Interviewer: The target is a Cupin 2 conserved barrel domain protein, possibly just one domain of it: MEREEFTQILAREGFKEVVTVTREPDGFLDAHTHPFEAKALILRGELQIKTGSAEQTYQAGQVFHLFADEPHSETYGPEGVAYLVGRK

The starting binder is a nanobody: QVQLVETGGGLVQAGGSLRLSCAASGNISSINTMGWFRQAPGKQRELVAAISSGGSTNYADSVKGRFTISRDNTKGSVYLQMNSLKPEDTAVYYCAARSYYDPDIPRSYWGRGTQVTVSS

In silico complex, binder last:
């Protein structure tokens, strides 16, 4: 999915805060929560998200979703990751 | 598309119990996480409990030990057993689901909600 199409989806679904996040190569962020719902498009690199016992890896052009307060951890690929995230 | 319908809300005295049910219909095979949210008047909607398709659960701190989420993947149903209810549990309770029916874009679906009122 391309950035412009994704931005239109965010607007339609009421994601008013839109930011770009960049993470370091081979980085890891331990299990945590945030009080907002998130929908994000991977722009480059790789992101693995673990939610409970489930884990999924995302590449450029793929979209992930998290409910508000949903616990998850993050692992970044060998070139890090950049993603565009809508929050609400 | 997924439709979610909540049942089991009502009025109960403090210390009492209620069991909420949520039935999913439509394209239910692609649902991964289901959960319950609540919104009290003048407050933000907050997560109460969530359950993955693999059965991993998560609870808000305010309900741990009192509430239990469970899921019937065969029926596409999720349940919330609410014990030791307190007046602060008073809220509209919403069922929610995340679906990957379109593998390119995950979508969230919400029920219309069911009122839970806990009197002192």
């Amino acid at each position: 999915m391309e950035r412009e199409e994704f931005t239109q989806i965010l607007a339609r679904e009421g994601f008013k805060e839109v930011v770009t996040v960049t993470r370091e190569p081979d980085g890891f962020l331990d299990a945590h929560t945030h009080p907002f719902e998130a929908k994000a498009l991977i722009l480059r690199g790789e992101l693995q998200i673990k939610t409970g016992s489930a884990e999924q890896t995302y590449q450029a052009g793929q979209v992930f979703h998290l409910f508000a307060d949903e616990p998850h951890s993050e692992t970044y690929g060998p070139e890090g990751v950049a993603y565009l995230v809508g929050r609400k | 598309q997924v439709q979610l319908v909540e049942t089991g809300g009502g009025l109960v005295q403090a210390g009492g119990s209620l069991r909420l049910s949520c039935a999913a219909s439509g394209n239910i095979s692609s649902i991964n996480t289901m959960g319950w949210f609540r919104q009290a008047p003048g407050k933000q909607r907050e997560l109460v409990a969530a359950i993955s398709s693999g059965g991993s659960t998560n609870y808000a701190d305010s309900v741990k030990g009192r509430f239990t989420i469970s899921r019937d993947n065969t029926k596409g149903s999720v349940y919330l057993q609410m014990n030791s209810l307190k007046p602060e549990d008073t809220a509209v309770y919403y069922c929610a689901a995340r679906s990957y029916y379109d593998p390119d874009i995950p979508r969230s679906y919400w029920g219309r909600g069911t009122q839970v009122t806990v009197s002192s």

Where does it sit?

Designer: Against the target strand from Val63 to Leu66 and the loop that follows, numbering each chain sequentially. All structures and outcomes here are computed, not measured, and real binding may differ.

Interviewer: Each round makes replacements in the reference, the best nanobody so far. Could tyrosine in place of Asn58, with phenylalanine in place of Ser108, boost affinity?

Designer: No, predicted binding falls. Asn58 originally rests against target Pro71, and Ser108 hydrogen-bonds to target Glu37. The variant cannot be placed reliably, so the cause is unclear.

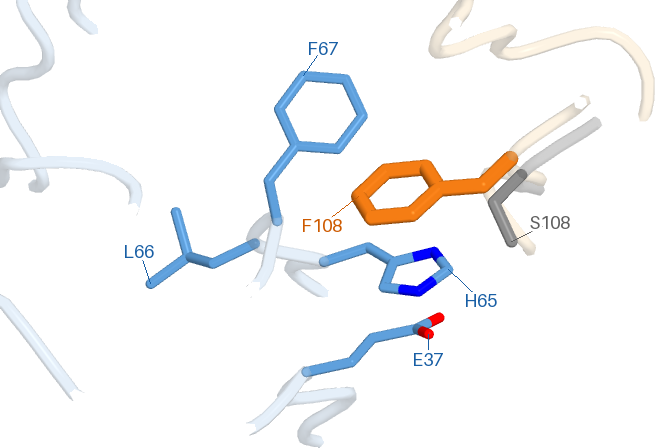
Phenylalanine (orange) in place of Ser108 (gray), with target Glu37, His65 and Phe67 (blue). Dashes in these pictures mark polar contacts in a single prediction; the text counts only contacts that most of the models share.

Interviewer: Should glycine in place of Ser108 go forward?

Designer: Yes, predicted binding rises greatly, making this the reference. This CDR3 position trades its hydrogen bond to target Glu37 for a backbone one to target His65, and framework Arg45 gains a salt bridge to target Asp69. Losing the side chain may let the nanobody settle better, despite losing some CDR2 contact.

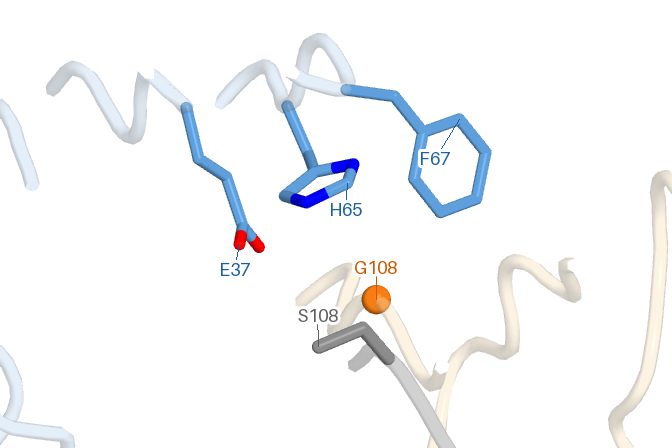
Glycine in place of Ser108, with target Glu37, His65 and Phe67.

Interviewer: Does tyrosine in place of Thr57, with leucine in place of Arg107, strengthen or weaken binding?

Designer: It is predicted to weaken it sharply. Leucine cannot keep Arg107's salt bridge to target Glu13, but the variant's placement is uncertain and the tyrosine may contribute.

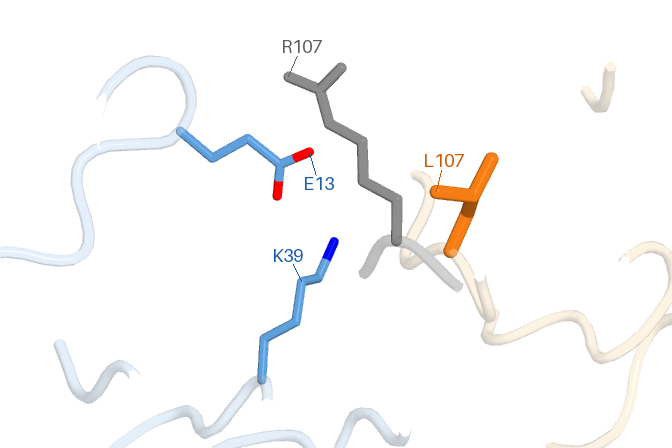
Leucine in place of Arg107, with target Glu13 and Lys39.

Interviewer: Should I prioritize phenylalanine in place of Ala97, with asparagine in place of Asp104?

Designer: Yes, predicted binding rises, and both join the reference. Before and after, these positions only graze target Phe67 and Val63, respectively, and binder Arg107 loses its salt bridge. The contacts don't explain the gain.

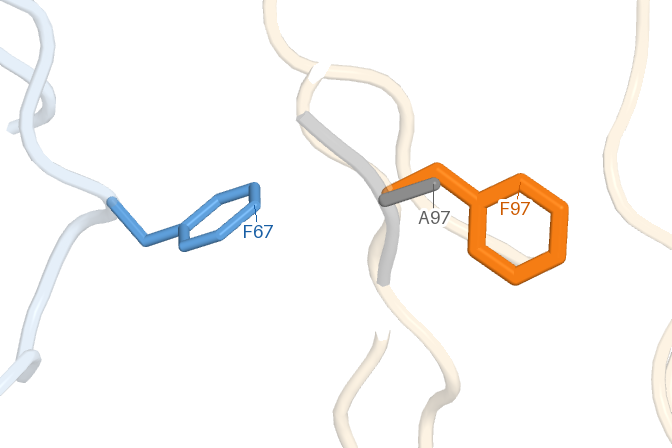
Phenylalanine in place of Ala97, with target Phe67.

Interviewer: Could tryptophan in place of Pro106, with histidine in place of Arg107, boost binding?

Designer: No, a large drop is expected. Pro106 nestles against target Val63, Phe64 and His65, its backbone hydrogen-bonding to target Lys39. Tryptophan may not fit, though no dependable structure emerges.

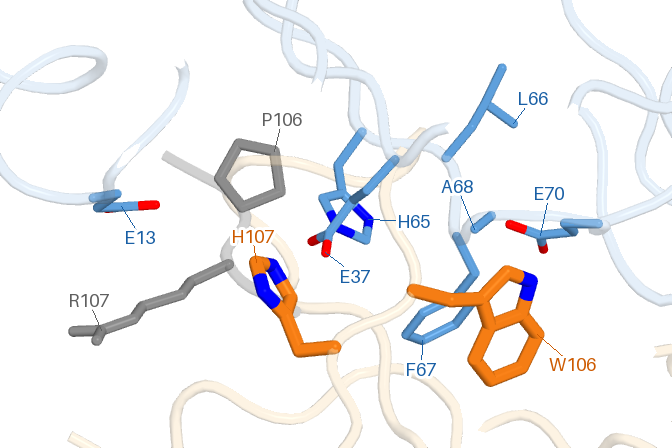
Tryptophan and histidine in place of Pro106 and Arg107, overlaid on the reference pose, with target Glu13, His65 and Phe67.

Interviewer: Should valine in place of Ala96 go into affinity maturation?

Designer: It's optional; predicted binding is about level, so the reference stays. Both side chains meet target Phe67, suggesting room for a little extra bulk.

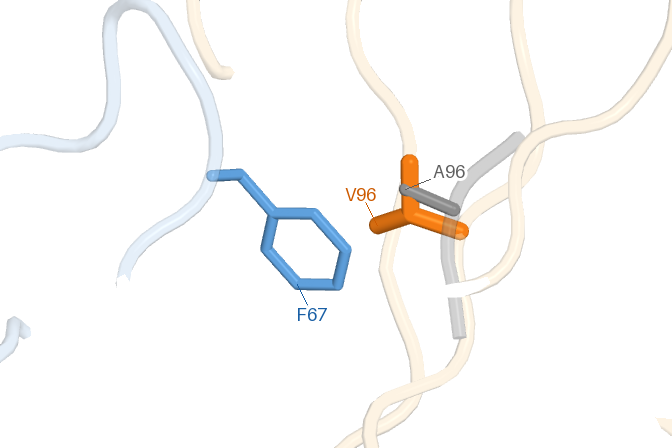
Valine in place of Ala96, with target Phe67.

Interviewer: Does alanine in place of Ser99, with glutamate in place of Pro106, strengthen or weaken binding?

Designer: It is predicted to weaken it greatly. Position 99 makes no lasting contact either way. Glutamate adds hydrogen bonds to target Tyr58, Val63 and His65, but binder Arg45 loses its salt bridge. Burying a charge may cost more than those bonds repay.

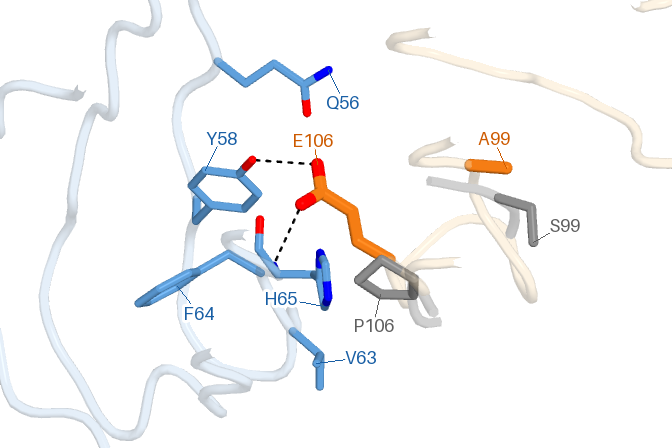
Alanine and glutamate in place of Ser99 and Pro106, with target Tyr58, Val63 and His65.

Interviewer: Should I prioritize phenylalanine in place of Ile105, with arginine in place of Gly108?

Designer: No, computed binding falls steeply. Ile105 lies against target Met1 and Ile9, and Gly108 sits near target His65. Either larger residue could crowd the interface, but their positions are unresolved.

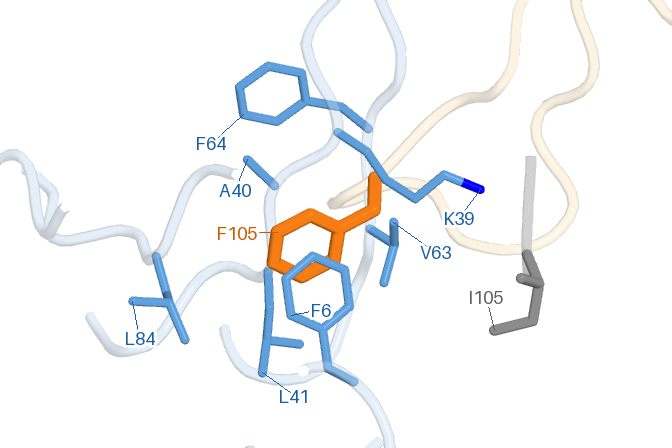
Phenylalanine in place of Ile105, overlaid on the reference pose, with target Phe6, Lys39 and Phe64.

Interviewer: Could lysine in place of Arg98 boost affinity?

Designer: No, predicted affinity drops sharply. Lysine keeps the salt bridge to target Glu70 and the hydrogen bond to target His65's backbone, but loses the one to its side chain. Arginine's branched tip apparently supplies more than charge.

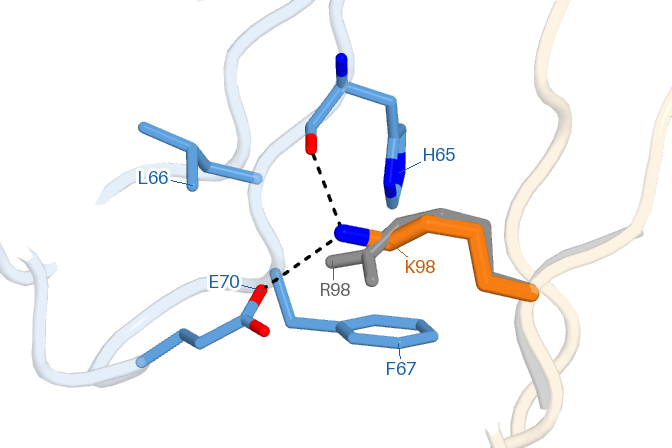
Lysine in place of Arg98, with target His65, Phe67 and Glu70.

Interviewer: Should glutamate in place of Arg107 go forward?

Designer: No, it badly undermines modelled binding. Arg107 leans on target Glu13, where another negative charge could be repelled, though the variant has no trustworthy placement.

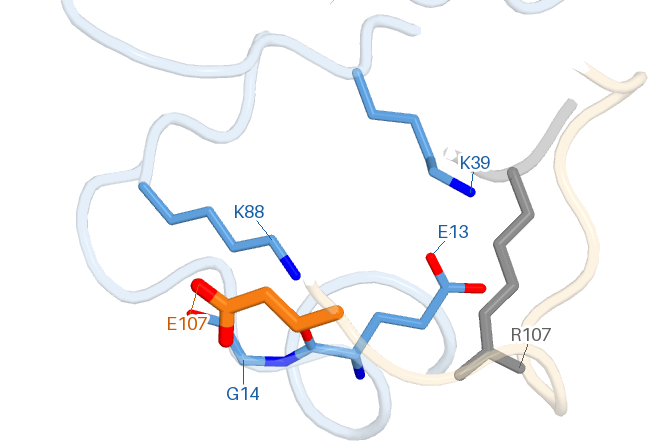
Glutamate in place of Arg107, overlaid on the reference pose, with target Glu13 and Lys39.

Interviewer: Does serine in place of Asn58, with methionine in place of Ala96, strengthen or weaken binding?

Designer: It is predicted to weaken it. Serine keeps contact with target Gly52 but loses Ser53. Methionine still meets target Phe67 while binder Phe37 no longer does, perhaps through crowding.

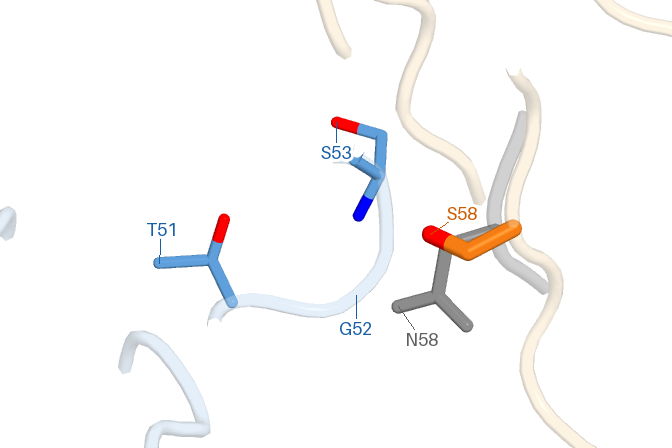
Serine in place of Asn58, with target Gly52 and Ser53.

Interviewer: Should I prioritize threonine in place of Pro106?

Designer: No, expected binding falls a long way, leaving no reliable complex. Proline's ring probably both fits the target strand and holds CDR3 in shape.

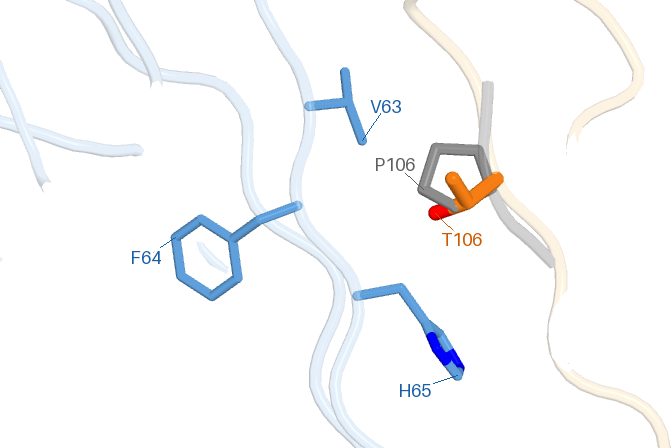
Threonine in place of Pro106, with target Val63, Phe64 and His65.

Interviewer: Could aspartate in place of Asn58, with leucine in place of Ala96, boost binding?

Designer: No, predicted binding is much weaker. Both positions keep their contacts, but binder Phe37 parts from target Phe67, and binder Arg98 fits less closely against target His65. Bulk at 96 may disturb its neighbours, though the new charge could also matter.

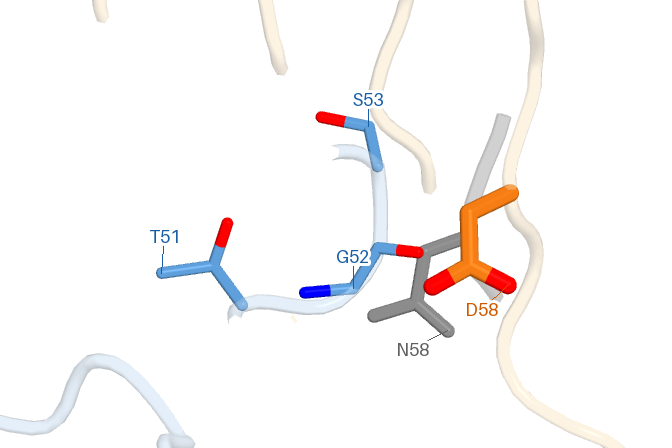
Aspartate in place of Asn58, with target Gly52 and Ser53.

Interviewer: Should glycine in place of Arg107, with alanine in place of Gly108, go forward?

Designer: No, modelled binding suffers greatly. Position 107 loses target Glu13, and alanine presses against target His65 and Phe67. The nanobody shifts, breaking its Arg45 salt bridge to target Asp69.

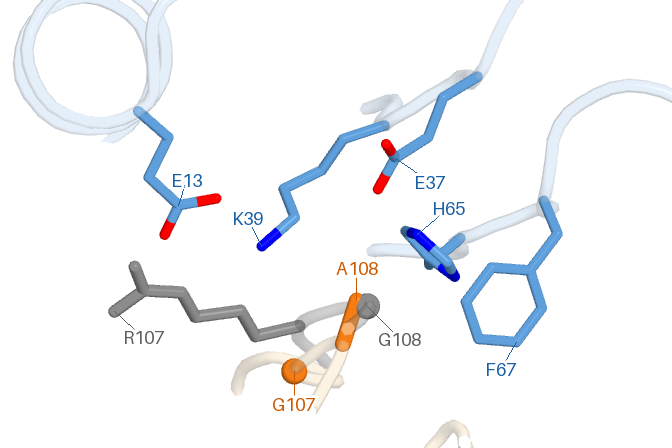
Glycine and alanine in place of Arg107 and Gly108, with target Glu13, His65 and Phe67.

Interviewer: Does lysine in place of Ser56, with serine in place of Thr57, strengthen or weaken binding?

Designer: Neither; predicted binding stays about the same, and the reference stands. Lysine and its CDR2 neighbours gain contact with target Ser53, which apparently adds little.

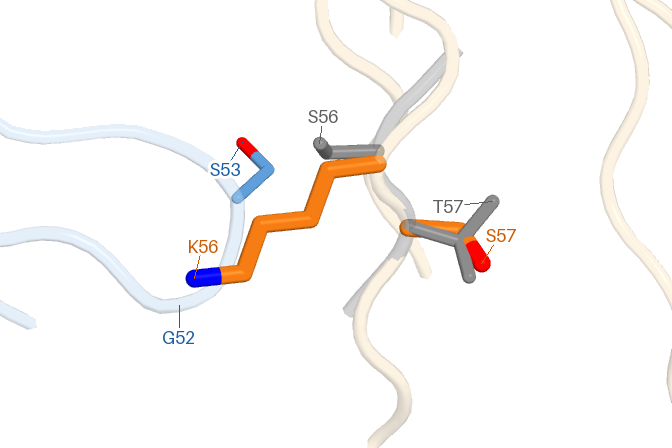
Lysine and serine in place of Ser56 and Thr57, with target Gly52 and Ser53.

Interviewer: Should I prioritize methionine in place of Pro106?

Designer: No, computed binding drops heavily, and the docking becomes uncertain. A flexible hydrophobic chain seems no substitute for the rigid ring against target Val63 to His65.

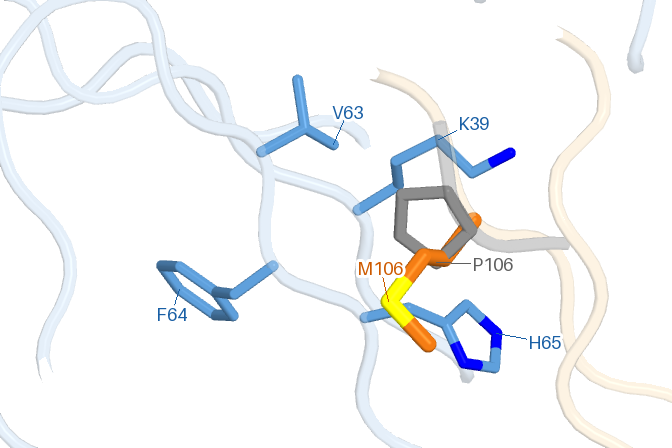
Methionine in place of Pro106, with target Lys39, Val63, Phe64 and His65.

Interviewer: Could glycine in place of Arg107, alone, boost affinity?

Designer: No, a large loss is predicted, with no settled placement. Glycine removes the side chain that meets target Glu13, so avoiding a negative charge here seems insufficient.

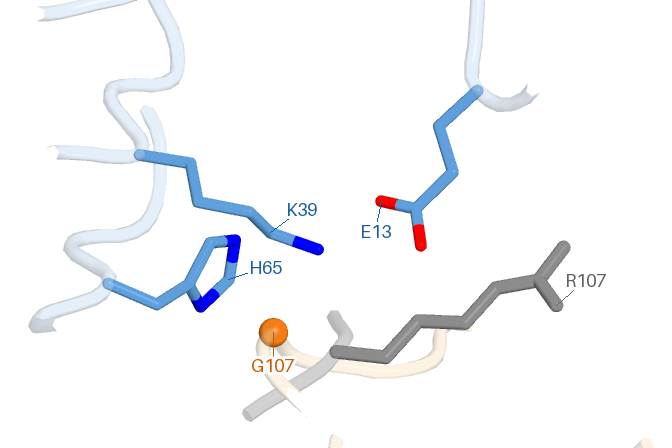
Glycine in place of Arg107, with target Glu13, Lys39 and His65.

Interviewer: Should serine go back in place of Gly108?

Designer: No, it strongly undermines predicted binding. Serine contacts target His65 and Phe67, but binder Phe37 loses target Glu70 and binder Arg107 loses target Glu13. Even a small side chain may act as a wedge.

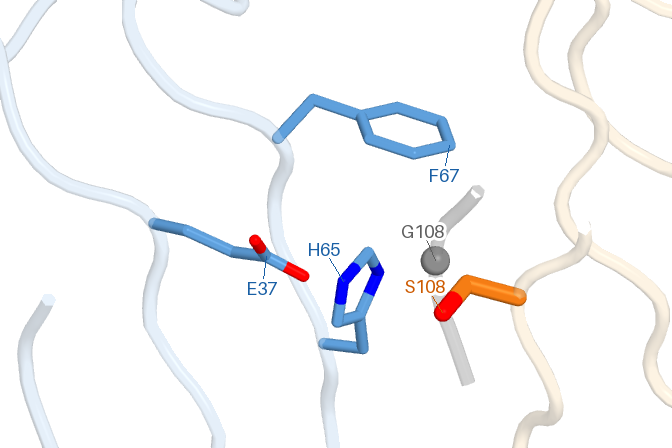
Serine in place of Gly108, with target Glu37, His65 and Phe67.

Interviewer: Does histidine in place of Pro106, with leucine in place of Arg107, strengthen or weaken binding?

Designer: It is predicted to weaken it severely. The ring against the target strand and the arginine beside target Glu13 both go, and no credible arrangement emerges.

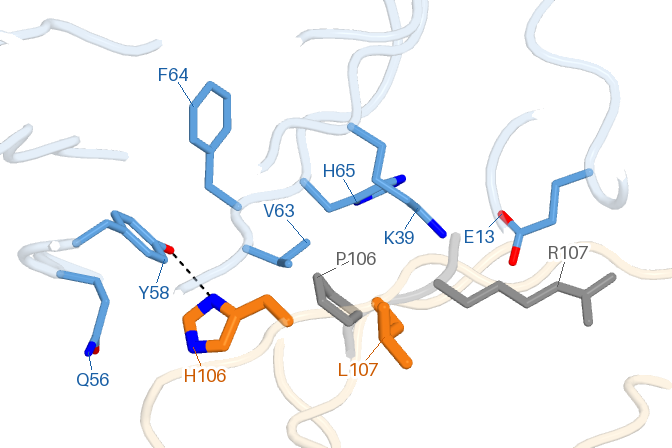
Histidine and leucine in place of Pro106 and Arg107, with target Glu13, Val63 and His65.

Interviewer: Which design comes out best?

Designer: The one with glycine in place of Ser108, phenylalanine in place of Ala97 and asparagine in place of Asp104. Its interface is confidently modelled, and its predicted binding far exceeds the starting design's: QVQLVETGGGLVQAGGSLRLSCAASGNISSINTMGWFRQAPGKQRELVAAISSGGSTNYADSVKGRFTISRDNTKGSVYLQMNSLKPEDTAVYYCAFRSYYDPNIPRGYWGRGTQVTVSS

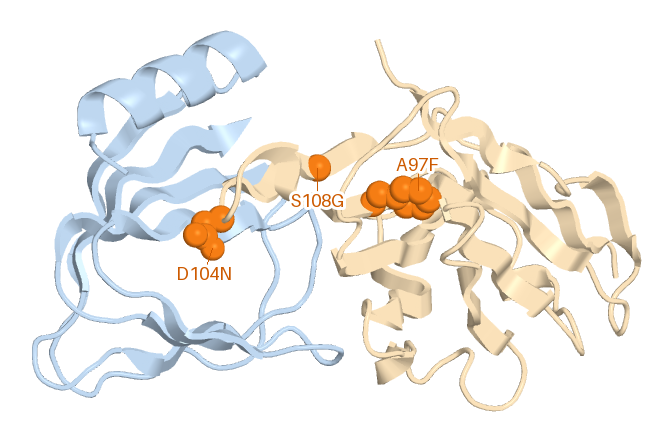
The final complex, with the target pale blue, the binder pale orange and changed side chains as orange spheres.

Interviewer: What does this target want from a binder?

Designer: The predictions favor a CDR3 with arginine at 98 to engage target His65 and Glu70, proline at 106 against the strand, arginine at 107 beside target Glu13, and glycine at 108. Binder Phe97 and Asn104 are favored as a pair, with neither tested alone.

Binder Phe37, Ala96 and Trp110 give target Phe67 a hydrophobic surround, while binder Arg45 pairs with target Asp69. Binder positions 56 and 57 tolerate some change, and 96 accepts valine, though longer side chains there appear only in poorer pairs. Above all, the predictions argue against replacing the binder's Arg98, Pro106 or Arg107, or adding a side chain at 108.